Side-chain swaps in a minibinder against an Alicyclobacillus CheX-like protein

The target was a chemotaxis phosphatase CheX-like domain-containing protein from Alicyclobacillus.

Target sequence: MSTTISENDVLDSALSAVATVIPLSMRPHHKPLLVHGSYVQASMGVLIAVIGELQGRLVLDASAATFSDVAEAMYGVTLEAEMLESFVGEIGNMVAGNAVSTLSNLGITVNISPPTVLVGETKIAGFQRGVHLPLELSNSGEMNVVWMTDERK

Starting binder sequence: MDKEKKEDKERKKKRLVKNALKQLKIQINEYHNFVEASDGSPESKEQKRQFKKQLKRAIKFLIRLFKEHGVDIDEKKFKKKFEKLL

All structures and binding effects described here were predicted by computation, and none is an experimental result.

Round 1 combined the binder swaps E46T, Q50S, Q54H and L65A. E46 and Q50 had grazed target N111, Q54 had rested on target I112, and L65 had sat against target Y75, L79 and M83. The variant scored below the parent sequence, here the starting binder. H54 met target N93 and M94, while A65 only brushed M83. Lost hydrophobic packing at 65 was a plausible cause, though no swap was isolated.

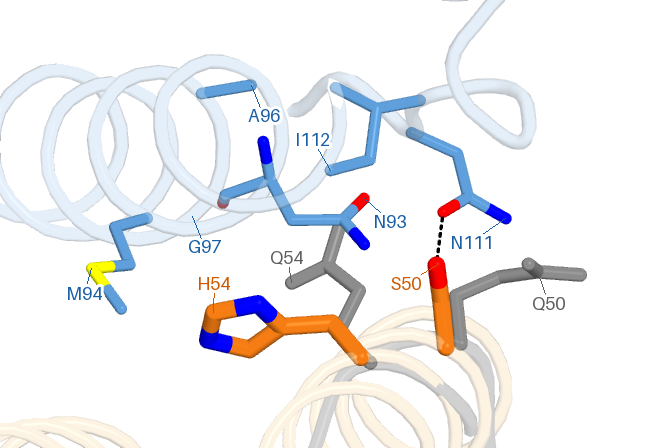
Q54H and Q50S near target N93, M94, N111 and I112, with old side chains gray, new ones orange and target residues blue. The close-ups each come from a single predicted structure, whose polar contacts are dashed; the discussion ignores those that don't recur across predictions.

Round 2 tested L16A alone, at a leucine on the binder's first helix that lay against target Y75 and V77. The score fell far below the parent's, and the model could not place the binder reliably. Alanine was probably too short to cover this hydrophobic patch.

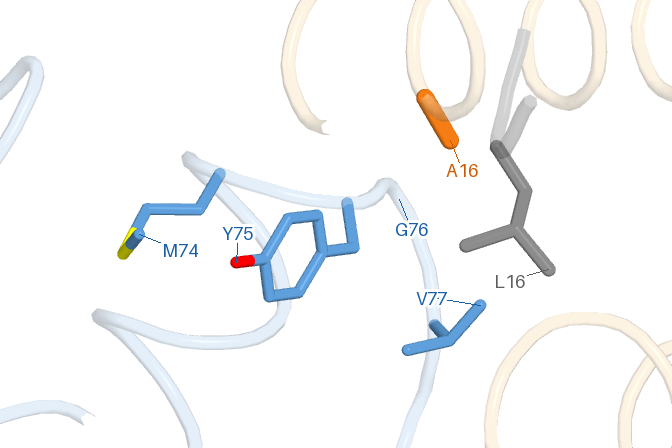
L16A beside target Y75 and V77.

Round 3 paired L16F with L65W, replacing leucines from both binder helices that flanked target Y75. This pair scored far below the parent sequence and gave no dependable binding geometry. One or both rings may have been too bulky.

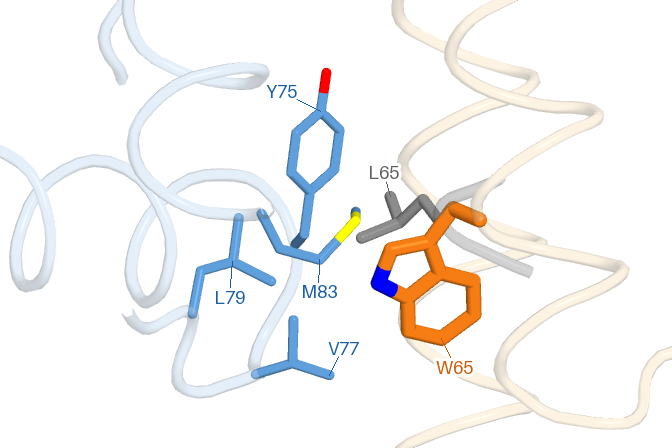
L65W beside target Y75, V77, L79 and M83.

Round 4 introduced R15Y and L65I. R15 had no consistent partner, whereas L65 touched target Y75, L79 and M83. The result scored below the parent. Y15 reached target Y75 and G76 and hydrogen-bonded to the A73 backbone, but I65 kept only Y75, which binder N19 and F61 no longer touched. The new contacts apparently did not offset those lost.

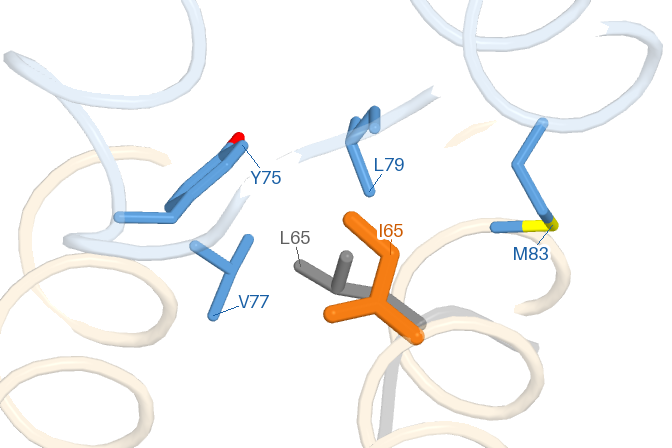
L65I near target Y75, L79 and M83.

In round 5, L16A was joined by F61Y. L16 had covered target Y75 and V77, and F61 had nestled among target Y75, M83, S86, F87 and E90. Scoring far below the parent, the variant had no trustworthy pose. L16A alone had done the same, so little could be learned about the added hydroxyl.

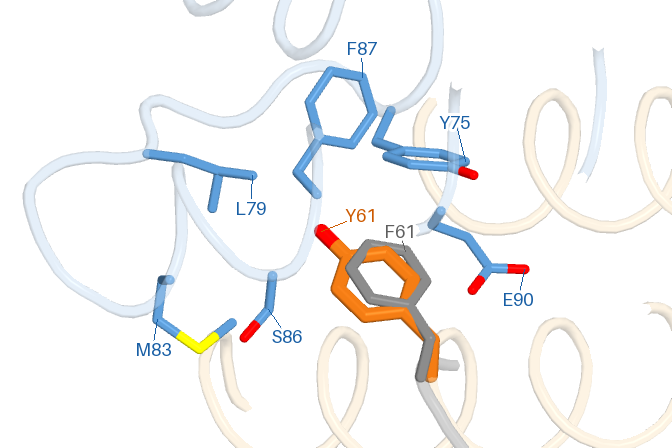
F61Y among target Y75, M83, S86, F87 and E90.

Round 6 combined A58E, at an alanine just within reach of target E90, with L65I in the Y75, L79 and M83 patch. It scored level with the parent sequence, which was retained. E58 made only glancing contacts and I65 again kept only Y75, while binder F34 gained target S101. Isoleucine was thus tolerable in this pairing, for reasons the contacts left unclear.

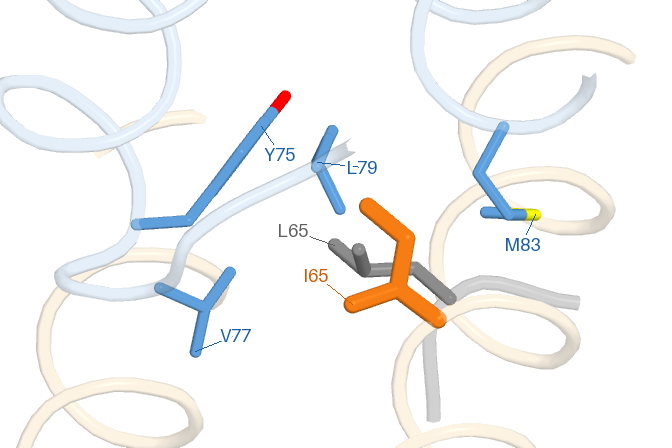
L65I alongside target Y75, V77, L79 and M83.

Round 7 made the single swap A58S, on the binder's second helix, where alanine had skimmed target E90. It scored above the parent and was carried forward. S58 hydrogen-bonded to target E90 and N93, suggesting that a small hydroxyl side chain could satisfy these polar groups without crowding them.

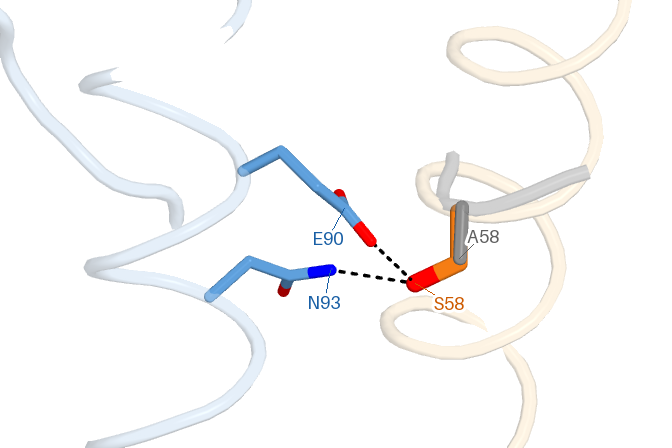
A58S facing target E90 and N93.

Round 8 brought K12M and Q54S. K12 had lacked a stable contact, and Q54 now leaned on target N93 with a hydrogen bond from its own backbone. Together they scored above the parent sequence and were both kept. M12 lay against target V77, and S54 added hydrogen bonds to the side chain and backbone of N93. Elsewhere, binder R15 bonded to the target G76 backbone. Either the wider hydrophobic cover or the polar pairing could have been responsible.

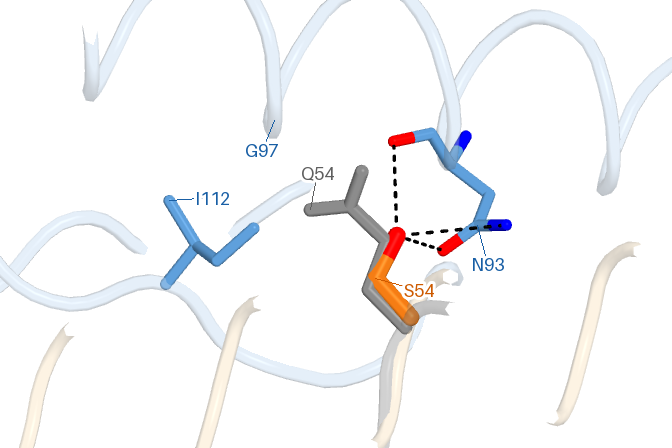
Q54S near target N93, G97 and I112.

The swaps in round 9 were I26E, at a residue grazing target T20, and L65F, at the leucine against target Y75, L79 and M83. The score dropped below the parent's. E26 found no lasting partner. F65 added target V77, but binder L16 and L62 lost Y75, so the ring may have displaced its neighbours.

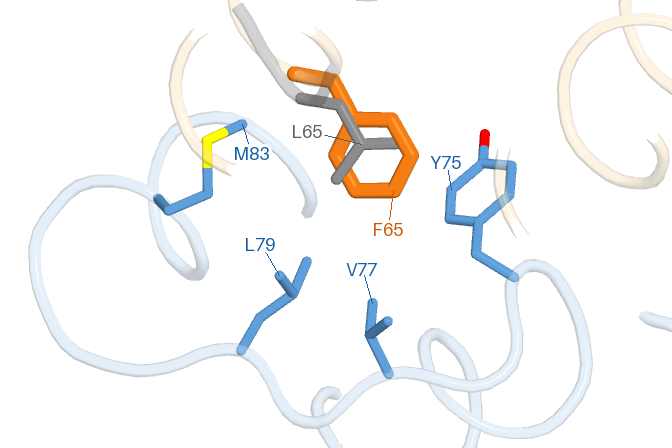
L65F beside target Y75, V77, L79 and M83.

Round 10 applied L16I and L65V to the leucines on either side of target Y75. This variant scored below the parent. I16 retained only target V77 and V65 only target M83, while binder M12 lost V77. These beta-branched side chains seemed to lack leucine's reach toward the tyrosine.

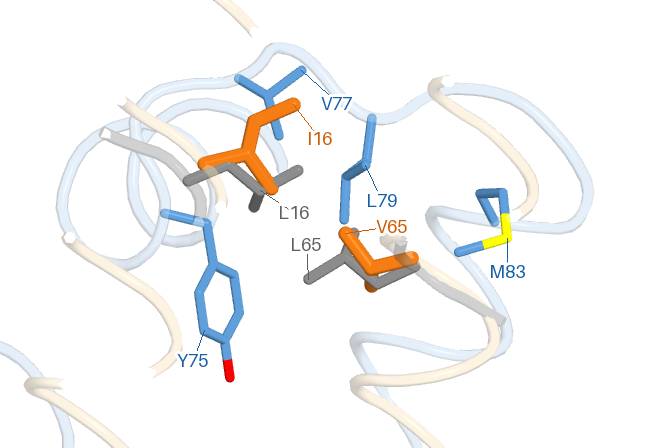
L65V and L16I around target Y75, V77, L79 and M83.

Round 11 comprised R15V, F51L, F61L and L65P. R15 had bonded to the target G76 backbone, F51 had covered target G97, and F61 and L65 had shared target Y75 and M83. The combination scored far below the parent sequence, leaving its placement uncertain. Proline probably disrupted the second helix, although the loss of aromatic rings may also have mattered.

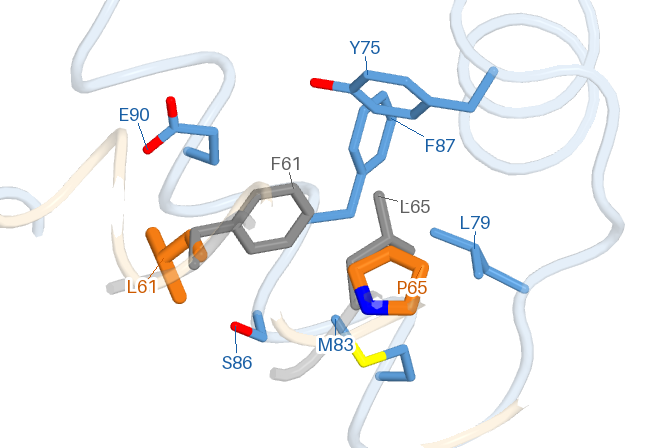
F61L and L65P, superimposed on the parent's pose, near target Y75, L79, M83 and F87.

Round 12 tested F34S and E43D, where F34 had rested on target S101 and S104, and E43 on target T109. The score was about unchanged, and the parent stayed. S34 hydrogen-bonded to S101 and D43 kept T109, so a polar contact could apparently stand in for the ring at this edge.

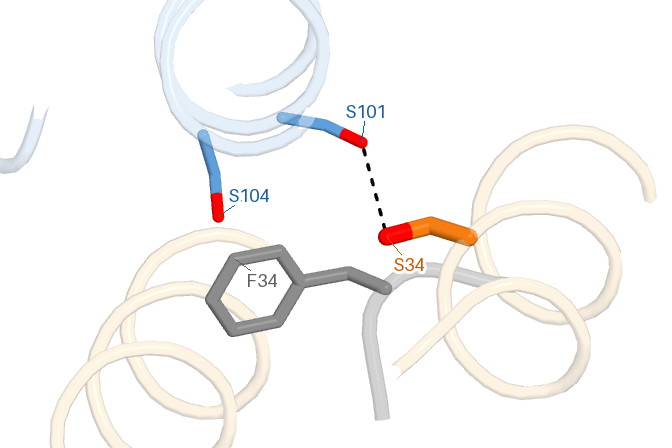
F34S beside target S101 and S104.

In round 13, E43G removed the side chain touching target T109, and F51W enlarged the ring over target G97. The pair scored about the same as the parent and was not adopted. G43 scarcely reached T109, while W51 spread onto target N98 and S101. Either these effects cancelled or neither mattered much.

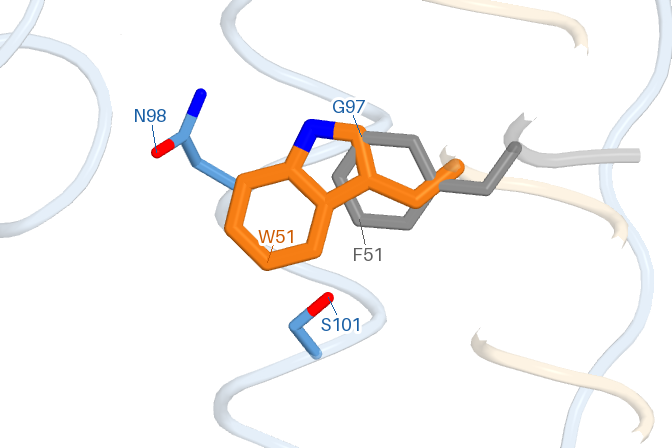
F51W over target G97, N98 and S101.

Round 14 made only R15K, replacing the arginine bonded to the target G76 backbone. It scored on a par with the parent, which remained in place. K15 touched G76 without the hydrogen bond, implying that this bond contributed little.

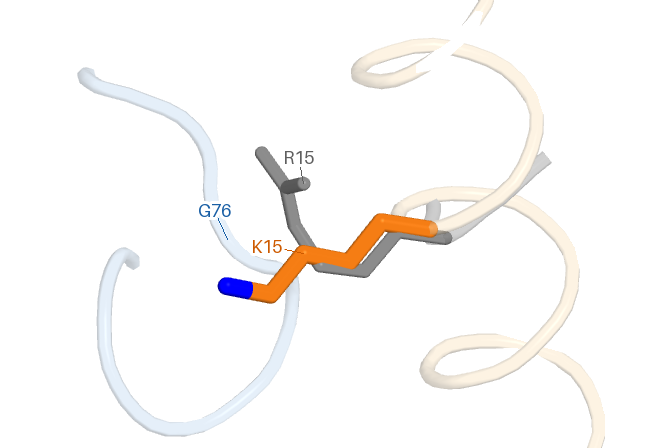
R15K beside target G76.

Round 15 combined Q23I, E43R, Q50L and E68H. On the target, Q23 had touched M74 and M94, E43 had touched T109, Q50 had met N111, and E68 had met M83. The set scored above the parent sequence and replaced it. I23 fitted against target V21, M74 and Y75, L50 added V100, and H68 kept M83. R43 formed a salt bridge with target E53 and hydrogen bonds to T109 and the G107 backbone. Better hydrophobic and charge matching were both likely contributors, but no single swap could be credited.

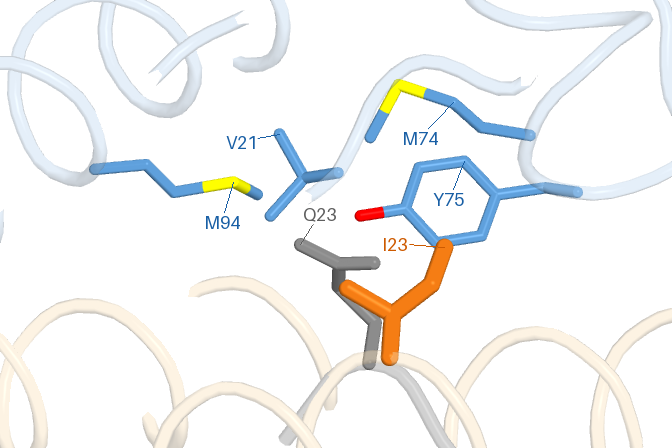
Q23I among target V21, M74, Y75 and M94.

Round 16 tried F34M and L50V, at residues lying against target S101 and S104, and target V100 and N111, respectively. The variant scored neither clearly above nor below the parent and was set aside. M34 kept only S101, while V50 kept its partners and added target I112. Both positions seemed to accept smaller nonpolar side chains.

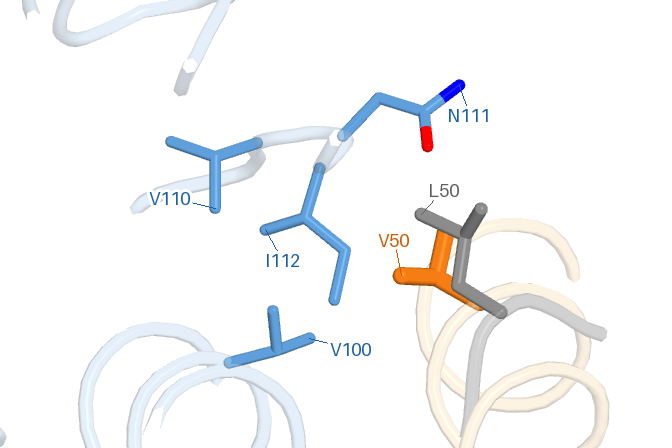
L50V near target V100, N111 and I112.

Round 17 tested Q47L, at a glutamine that touched target V100 and hydrogen-bonded to the V110 backbone. Its score roughly matched the parent's, so glutamine stayed. L47 gave up the bond and lay against target V100 and S104, apparently an even trade of polar for nonpolar contact.

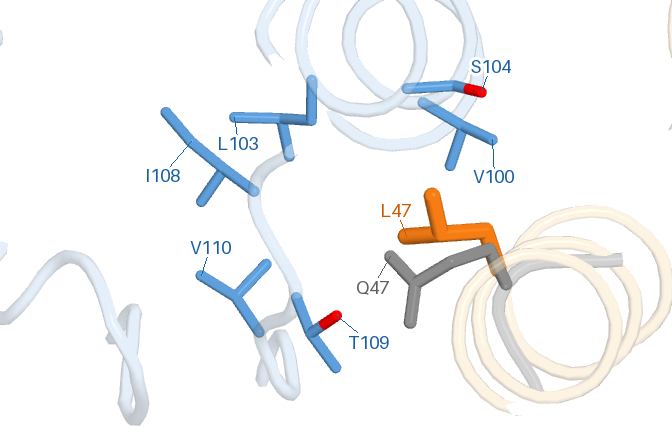
Q47L near target V100, S104 and V110.

Round 18 paired R57V and S58K. R57 had stretched along target N93 and P114, and S58 had bonded to target E90 and N93. The pair scored below the parent sequence. K58 gained a salt bridge with E90 and a hydrogen bond to target Y75, but V57 lost P114, and both K58 and binder S54 lacked the earlier side-chain bonds to N93. Thinning that network probably cost more than the salt bridge returned.

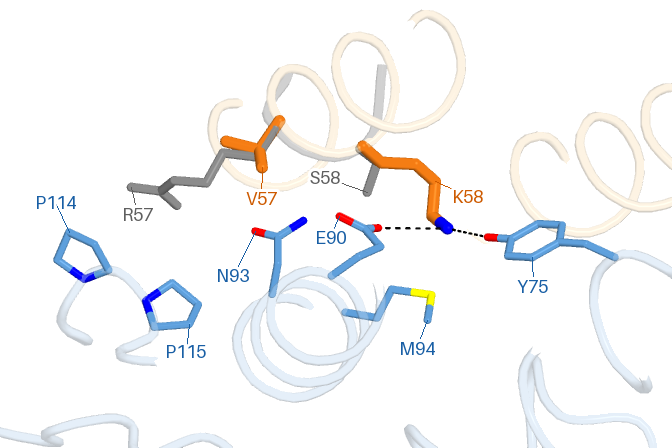
S58K and R57V near target Y75, E90, N93 and P114.

The best design came from round 15 and carried K12M, Q23I, E43R, Q50L, Q54S, A58S and E68H. It scored far above the starting binder, with a confidently predicted interface.

Final binder sequence: MDKEKKEDKERMKKRLVKNALKILKIQINEYHNFVEASDGSPRSKEQKRLFKKSLKRSIKFLIRLFKHHGVDIDEKKFKKKFEKLL

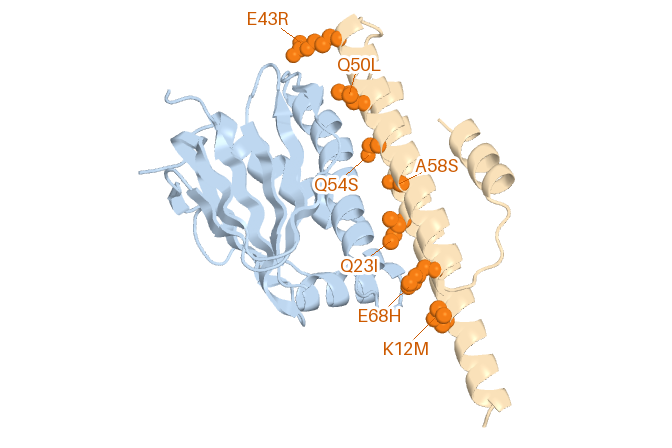
The final complex, with the target pale blue, the binder pale orange and side chains differing from the start as orange spheres.

Overall, the predictions favored well-fitted hydrophobic side chains around target Y75, V77, L79 and M83. Binder L16 had the clearest support, L65 was never improved upon, and F61 contacted this patch broadly, though it was never swapped alone. M12 and I23 extended the cover within successful combinations. Facing target E90 and N93, the predictions favored small hydrogen-bonding residues, S58 on its own evidence and S54 as part of a pair, with R57 retained alongside. R43 opposite target E53 and L50 against target V100 belonged to another favored combination, while binder positions 15, 34, 47 and 51 tolerated some variation. The changes to avoid, on these predictions, were alanine at 16 and, less certainly because they came with other swaps, aromatic or shortened side chains around Y75 at 16 or 65, proline in the second helix, and swaps that thinned the hydrogen bonds to N93.